Mutating a nanobody against a TonB-like protein

An aspartate on a helix marked this site on a TonB-like protein from Altererythrobacter, offering its carboxylate to hydrogen-bond donors on the binder, a 121-residue nanobody. Nothing was tested at the bench: all structures and effects on binding were computed.

Target sequence: MKNSIRKAISAFFVGSLMVVPALSQDIIVEPKRTTVNTFIENVSNDLDDQLRNVRMNSMSLYGGVAQVRFHVDEDGNPTDVWFYKKARDRQVNRIAVNAINRLEGIDLASIGYPEDTVIQANVVIATTRGQGDRLLKKLDRDEQARLAAAQPNDRVVLALMVQR

Starting nanobody: EVQLVESGGGLVQPGGSLRLSCAASGSISRFYGMAWYRQAPGKGRELVAGISRYGFTKYADSVKGRFTISRDNAKNTLYLQMNSLRPEDTAVYYCAFSHLMDIANLDEAYWGQGTLVTVSS

Structure prediction before any mutation:
Amino acid sequence: MKNSIRKAISAFFVGSLMVVPALSQDIIVEPKRTTVNTFIENVSNDLDDQLRNVRMNSMSLYGGVAQVRFHVDEDGNPTDVWFYKKARDRQVNRIAVNAINRLEGIDLASIGYPEDTVIQANVVIATTRGQGDRLLKKLDRDEQARLAAAQPNDRVVLALMVQR
Amino acid sequence: EVQLVESGGGLVQPGGSLRLSCAASGSISRFYGMAWYRQAPGKGRELVAGISRYGFTKYADSVKGRFTISRDNAKNTLYLQMNSLRPEDTAVYYCAFSHLMDIANLDEAYWGQGTLVTVSS
């Protein structure tokens, strides 16, 4: 969201003087901060949009789940993209990676996470509603098990789920 | 932003039942994780039950078999059916909604204000 900025805020207190800078122009720039909740929602929505922009051959599509991991560089771009688990359908894998490579503006610093944080995109592509439901339920169970087994000092993995 | 309002708490005798509701100001199907937590006096907030968007559920050991979490997406409401209530179930119960996938640990969730459940003779 945004930003900023808008407005400022007046907050004063202490047994001391509080100062409210003038907002007549963009003099006060509040640092952009966001919650992990908002961050995951934003990345998920962007990935969903990119998934819809990748070309797909529906006549040869079997569907499946691709679990793709990546880092984010200082400019907000995905780097070091790799599979945690591939789908059997190569088209699913291609669509997932292509969509991830189109993401930009991912601001990991805004949630205060380490630079080596891994983002895991769980991408589900299904040919029918029934297939989709089965894939999502299995993925959900598997991911809950993985999360339960995570150790406190393991590398941070932020997981999200999108379906096309 | 979503606003969550819990209801259904009250005073009940041991062995009794209550159904808690958490009404959301918007669509609950947007969230991945939904959960009930509780906080007894002098204790930290603990998970009671969680449910994912896709139906995976988790319960605290102390409530398994007695409590059931469910949701109604059409009514944008999360429920907790509490049966066979015990004095140790006395707590303020909170609902929590999150986009995070870890339903057992909903840090930075959206929280309701809580509803008091008292189980006492």

Residues were numbered sequentially along each chain, without an antibody scheme. That aspartate, target Asp140, initially accepted hydrogen bonds from the binder's CDR1 and CDR2 loops. CDR3 reached from a second target helix, bearing Val36 to Glu41, across the strand around Ala159 to Gln144 and Leu147. Each step mutated the best design so far, termed the reference.

1. M101L with D102Y raised a flag for a large predicted loss of affinity. In CDR3, Met101 had lain against target Glu143 and Ala159 to Met161, and Asp102 against Leu147. The variant could not be placed reliably, so its contacts offered no explanation, and it was dropped.

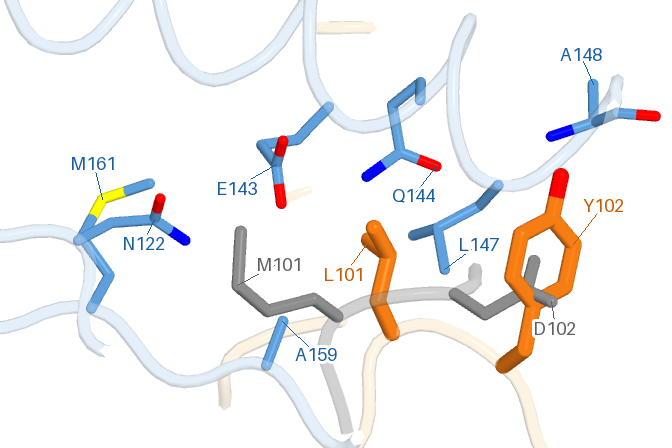
M101L and D102Y laid onto the earlier pose near target Glu143, Leu147 and Met161, with old side chains gray, new ones orange and target residues blue. These views use one predicted model apiece and draw its polar contacts as dashes; the discussion ignores those that don't recur across predictions.

2. S52R with M101I sharply reduced predicted binding relative to the reference. In CDR2, Arg52 replaced a hydrogen bond to target Asp140 with a salt bridge, while Ile101 lost touch with Glu143. The binder shifted, and its Phe56 lost a backbone bond to Asp140. Either the long arginine or the branched isoleucine may have fitted poorly.

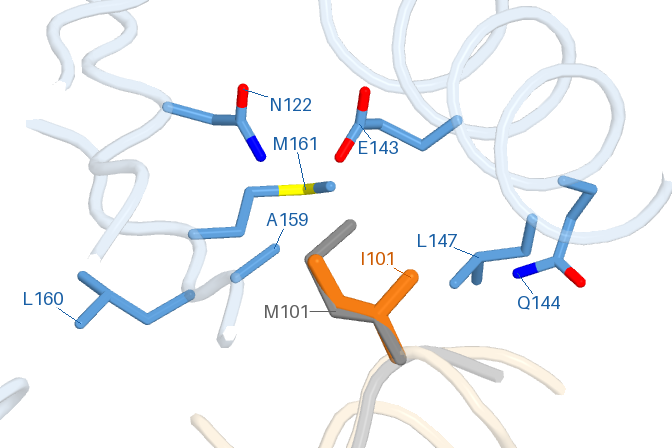
M101I beside target Glu143, Gln144 and Ala159 to Met161.

3. H99S with E108N was, in a word, better in predicted binding. Both CDR3 positions kept their backbone bonds to target Asp140's neighbouring helix at Asn37. Ser99 gave up the histidine's contact with Ile40 but hydrogen-bonded to Glu41, and Asn108 stayed against Val36. The new bond, or the removal of a negative charge, may have helped; the pair was not separated. This variant became the reference.

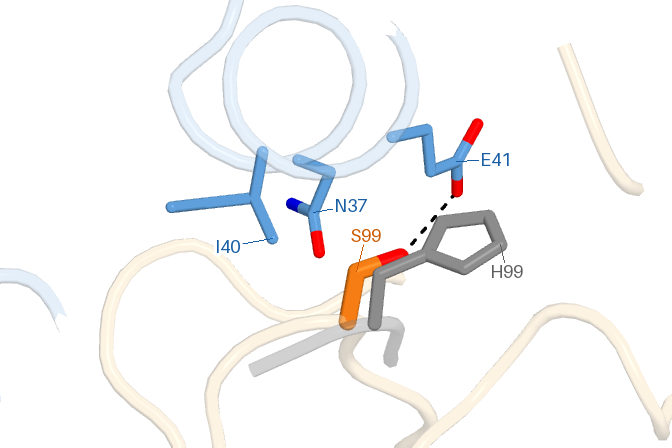
H99S beside target Asn37, Ile40 and Glu41.

4. Predicted binding after Y32W, L100I and Y110G was worse than that of the reference. In CDR1, Trp32 lacked the tyrosine's hydrogen bond to target Asp140 and its contact with Met161. In CDR3, Ile100 still met Val36 and Ile40, but Gly110 left Asn37, and the binder moved. Losing either tyrosine could have accounted for the decline.

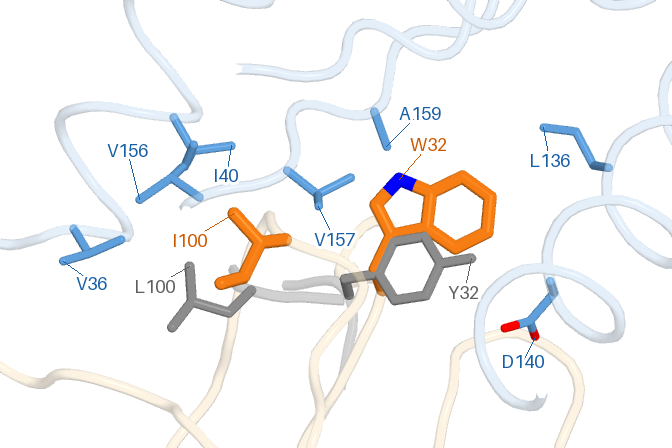
Y32W and L100I among target Val36, Ile40, Leu136 and Asp140.

5. As for F56H, S98L and L100W, the binder was predicted to bind far worse. Phe56 had rested on target Arg141 and Gln144, Ser98 had hydrogen-bonded to Asn37, and Leu100 had covered Val36 and Ile40. Enlarging both CDR3 residues may have crowded that helix, but no dependable structure emerged to test this.

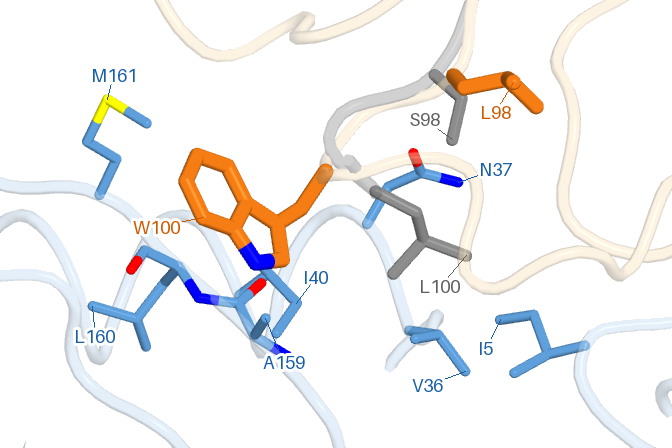
L100W and S98L laid onto the earlier pose near target Val36, Asn37 and Ile40.

6. S52T registered as probably neutral for predicted affinity. Threonine preserved the hydrogen bond to target Asp140 and, being a methyl group larger, also pressed against Asp140 and Gln144. Binder Tyr32 and Ile103 lost contact with those residues respectively, perhaps cancelling any benefit. The reference was unchanged.

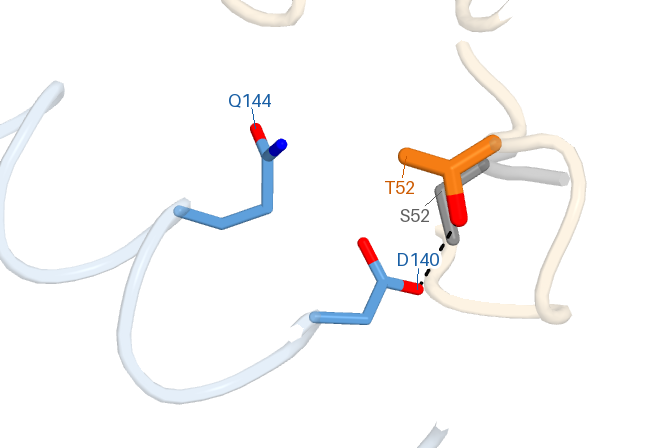
S52T beside target Asp140 and Gln144.

7. S52G with R53K greatly weakened predicted binding. Gly52 had no hydroxyl to offer target Asp140, and position 53 remained peripheral, grazing Met161 as arginine and Asp140 as lysine. Binder Tyr54 and Gly55 gained backbone bonds to Asp140, but these apparently did not compensate.

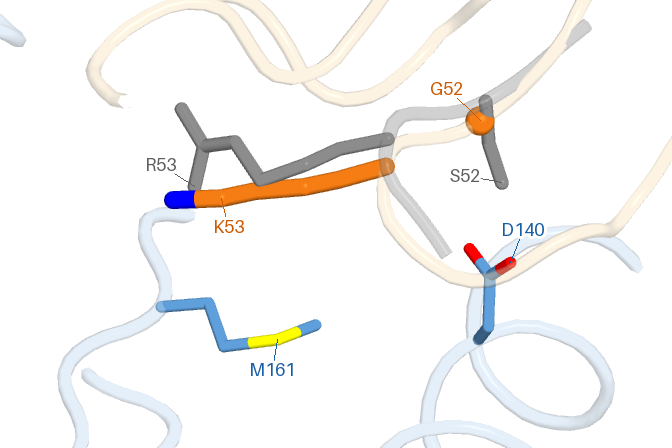
S52G and R53K near target Asp140 and Met161.

8. The predicted effect of F56S was, in a word, neutral. This CDR2 position surrendered its aromatic contact with target Arg141 and Gln144, kept its backbone bond to Asp140, and added a side-chain bond there. The exchange seemed roughly even in this background and was not retained.

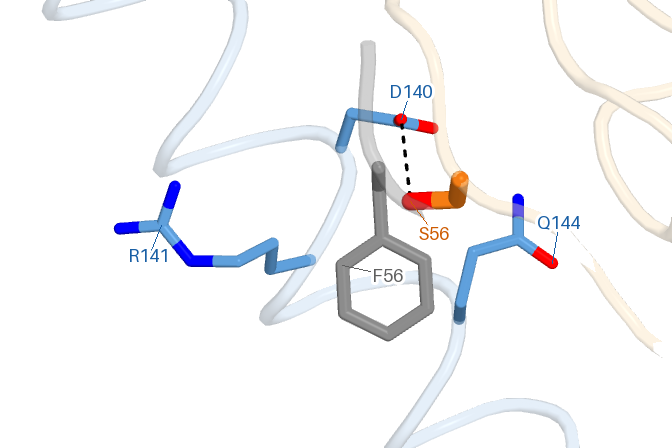
F56S beside target Asp140, Arg141 and Gln144.

9. Predicted binding after S52T, A104R and D107E surpassed that of the reference. Thr52 behaved as in step 6. In CDR3, Arg104 reached the backbone of target Leu147 with a hydrogen bond and leaned on Ala148, where alanine had made no lasting contact. Position 107 stayed clear of the target. Arginine was thus a plausible but untested source of the gain, and all three mutations were carried forward.

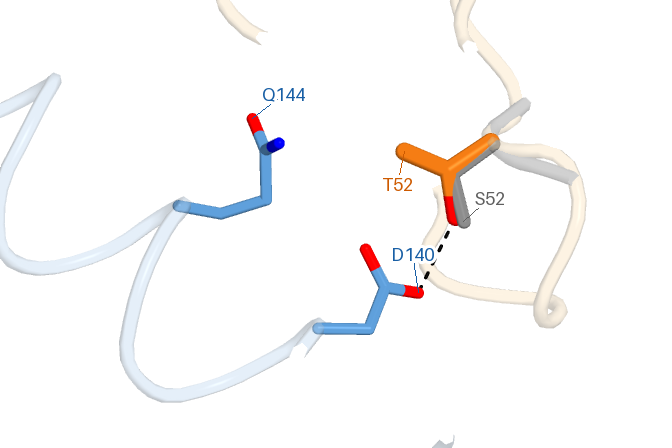
S52T with target Asp140 and Gln144.

10. As for F56S with M101F, the binder ended up much weaker in the prediction. Ser56 repeated the exchange of step 8. Phe101 kept its backbone bond to target Gln144, but lay against Ala159 and Met161, leaving Glu143 and Leu160. Since F56S had earlier been tolerated, suspicion fell on the rigid ring at 101.

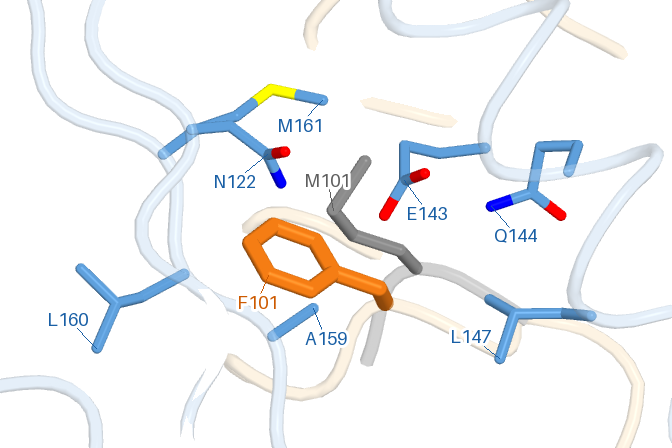
M101F beside target Glu143, Gln144 and Ala159 to Met161.

11. L100Q with Y110R was flagged for a predicted loss of affinity. Gln100 still met target Val36 and Ile40, although a polar amide is a poor chemical match for them. Arg110 abandoned Asn37, and binder Asn108 lost its backbone bond to that residue. As in step 4, positions 100 and 110 changed together, so their effects could not be separated.

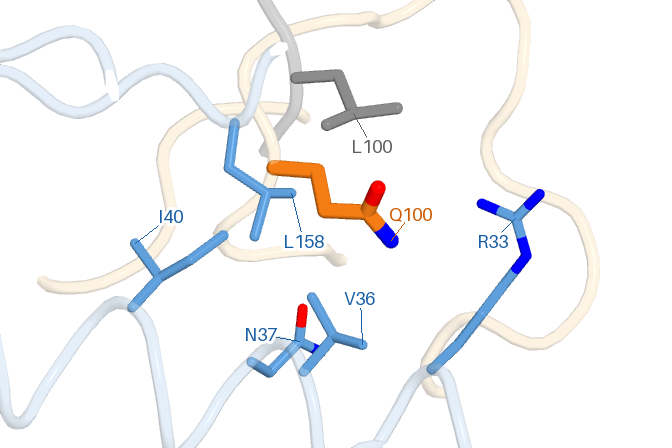
L100Q near target Val36, Asn37 and Ile40.

12. G55Y, I103N and R104I together reduced predicted binding severely. Gly55 and Ile103 had only brushed target Asp140 and Gln144, respectively, while Arg104 had bonded to the Leu147 backbone, which an isoleucine side chain cannot do. The model found no trustworthy arrangement for the complex, leaving the cause unresolved.

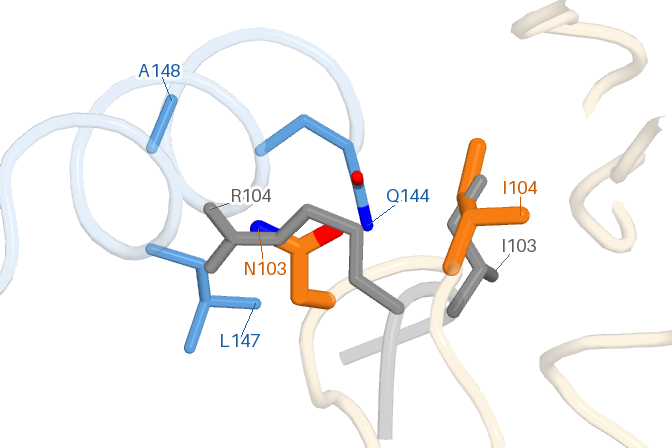
R104I and I103N near target Gln144, Leu147 and Ala148.

13. M101F alone was, in short, far worse in predicted binding. Phenylalanine retained the methionine's contacts with target Glu143, Gln144, Ala159 and Leu160, and added Met161, which binder Tyr32 relinquished while bonding to Gln144. The contacts alone did not explain so large a loss. Methionine's slender, flexible chain may have suited the space between helix and strand better, consistent with steps 1, 2 and 10.

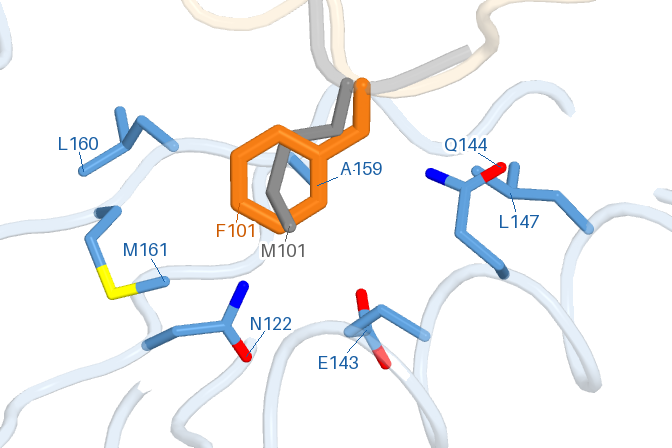
M101F near target Glu143, Ala159 and Met161, with the old binder laid onto the new pose.

14. Predicted binding after F56S, now tried alone on the newer reference, was worse. Serine again traded contact with target Arg141 and Gln144 for a side-chain bond to Asp140, and this time binder Ser99 also drew back from Asn37. Together with step 8, this suggested that the value of the ring depended on the surrounding sequence.

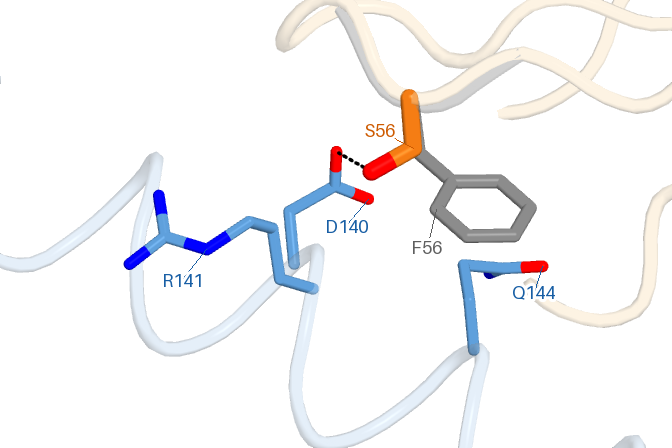
F56S near target Asp140, Arg141 and Gln144, with the old binder laid onto the new pose.

15. As for F31I, the binder was predicted to bind better, and it became the reference. Both side chains at this CDR1 position only skimmed target Glu41. The neighbouring Arg30, however, exchanged its salt bridge with Glu41 for close contact with Glu41 and Ser44 and a bond to the Ser44 backbone, while Ser99 loosened against Asn37 and Glu41. The benefit was therefore probably indirect.

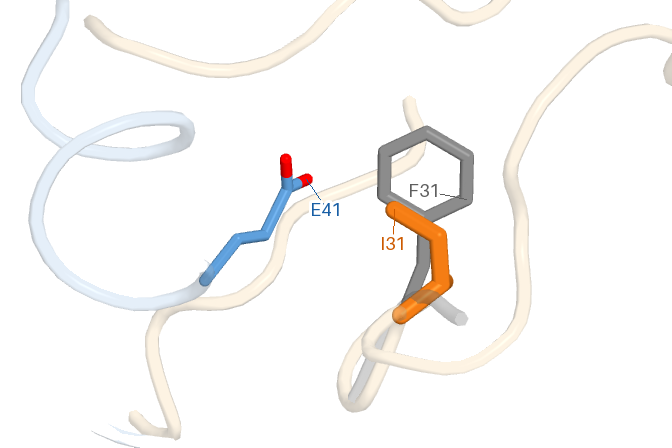
F31I beside target Glu41.

16. T52G drew a flag for a large predicted loss of affinity. Glycine forfeited the hydrogen bond to target Asp140 and the contact with Gln144. The binder shifted, and bonds from its Arg30 to Ser44 and its Ser98 to Asn37 disappeared. Echoing step 7, this single mutation suggested that a small hydroxyl side chain here helped to position the whole interface.

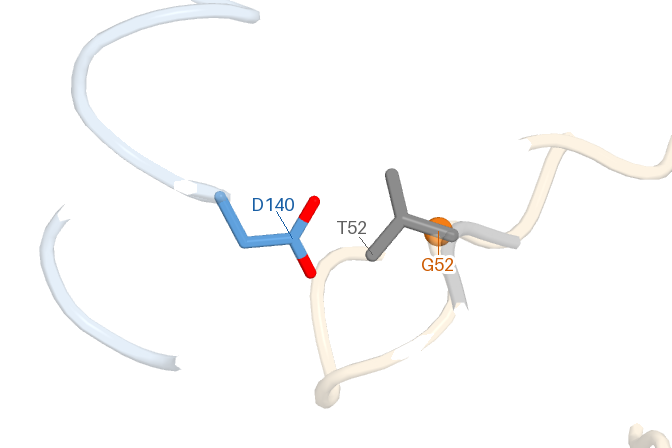
T52G beside target Asp140, with the old binder laid onto the new pose.

17. N108S did essentially nothing to predicted binding. Serine lost the contact with target Val36 but kept the backbone bond to Asn37, which implied that the main chain mattered more here than the side chain. Asn108 was retained.

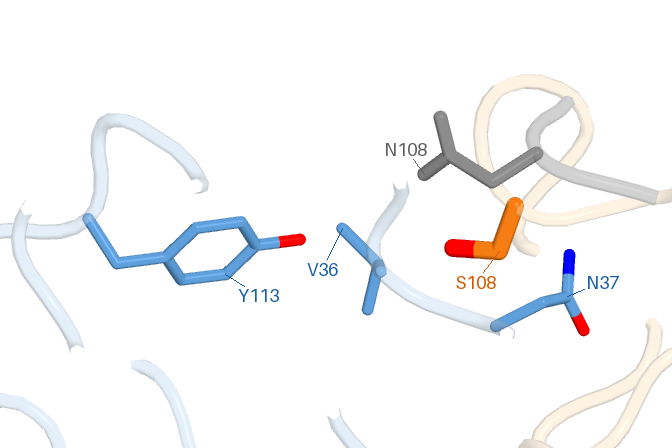
N108S near target Val36, Asn37 and Tyr113.

18. Y54S was, in brief, much worse in predicted binding. In CDR2, Tyr54 had spanned target Leu136, Asp140 and Met161. Serine still touched Leu136, reached Lys137 and hydrogen-bonded to Asp140, but left Met161; the binder moved, and its Phe56 lost the backbone bond to Asp140. The added polar bonds apparently could not replace a broad aromatic surface.

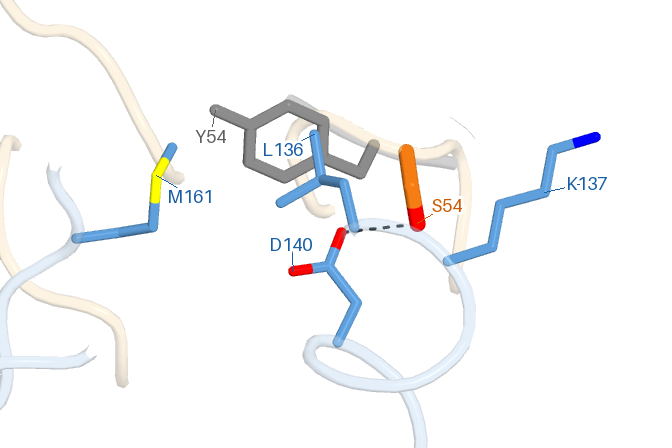
Y54S among target Leu136, Lys137, Asp140 and Met161.

The best design overall came from step 15 and was predicted to bind far better than the starting nanobody, with a confidently modelled interface. It carried F31I, S52T, H99S, A104R, D107E and E108N. In its final model, Arg30 also engaged target Asn45 and Asp48, whereas Arg104 was no longer among the steady contacts.

Final nanobody: EVQLVESGGGLVQPGGSLRLSCAASGSISRIYGMAWYRQAPGKGRELVAGITRYGFTKYADSVKGRFTISRDNAKNTLYLQMNSLRPEDTAVYYCAFSSLMDIRNLENAYWGQGTLVTVSS

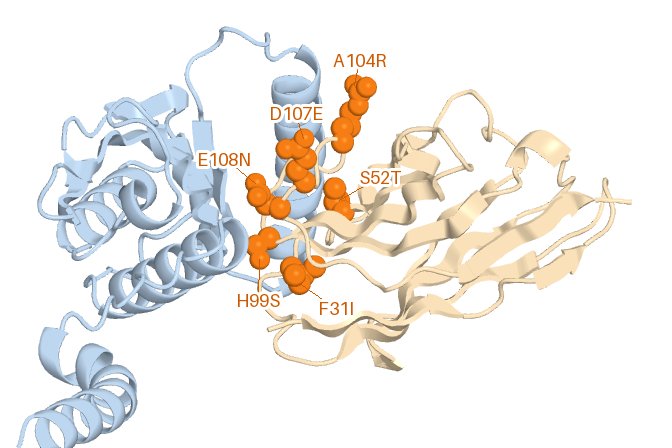
The final complex, with the target pale blue, the binder pale orange and the side chains that differed from the start as orange spheres.

Around target Asp140, the predictions favored serine or threonine at binder position 52 and tyrosine at 54, which also covered Leu136 and Met161. They more tentatively supported Tyr32 as a hydrogen-bond donor and Phe56 against Arg141 and Gln144. Between that helix and the strand, they favored methionine at 101: every variant replacing it was modelled as far weaker, although only phenylalanine was tested alone.

Along the other target helix, the favored designs had small hydroxyl side chains at 98 and 99, leucine at 100 against Val36 and Ile40, and tyrosine at 110 beside Asn37, all on evidence from combined mutations. Position 108 accepted asparagine or serine, and isoleucine at 31 was preferred to phenylalanine, perhaps because it let Arg30 settle against the helix. The clearest changes to avoid were glycine at 52, serine at 54 and phenylalanine at 101, each of which introduced new contacts somewhere in the interface and still greatly lowered predicted binding.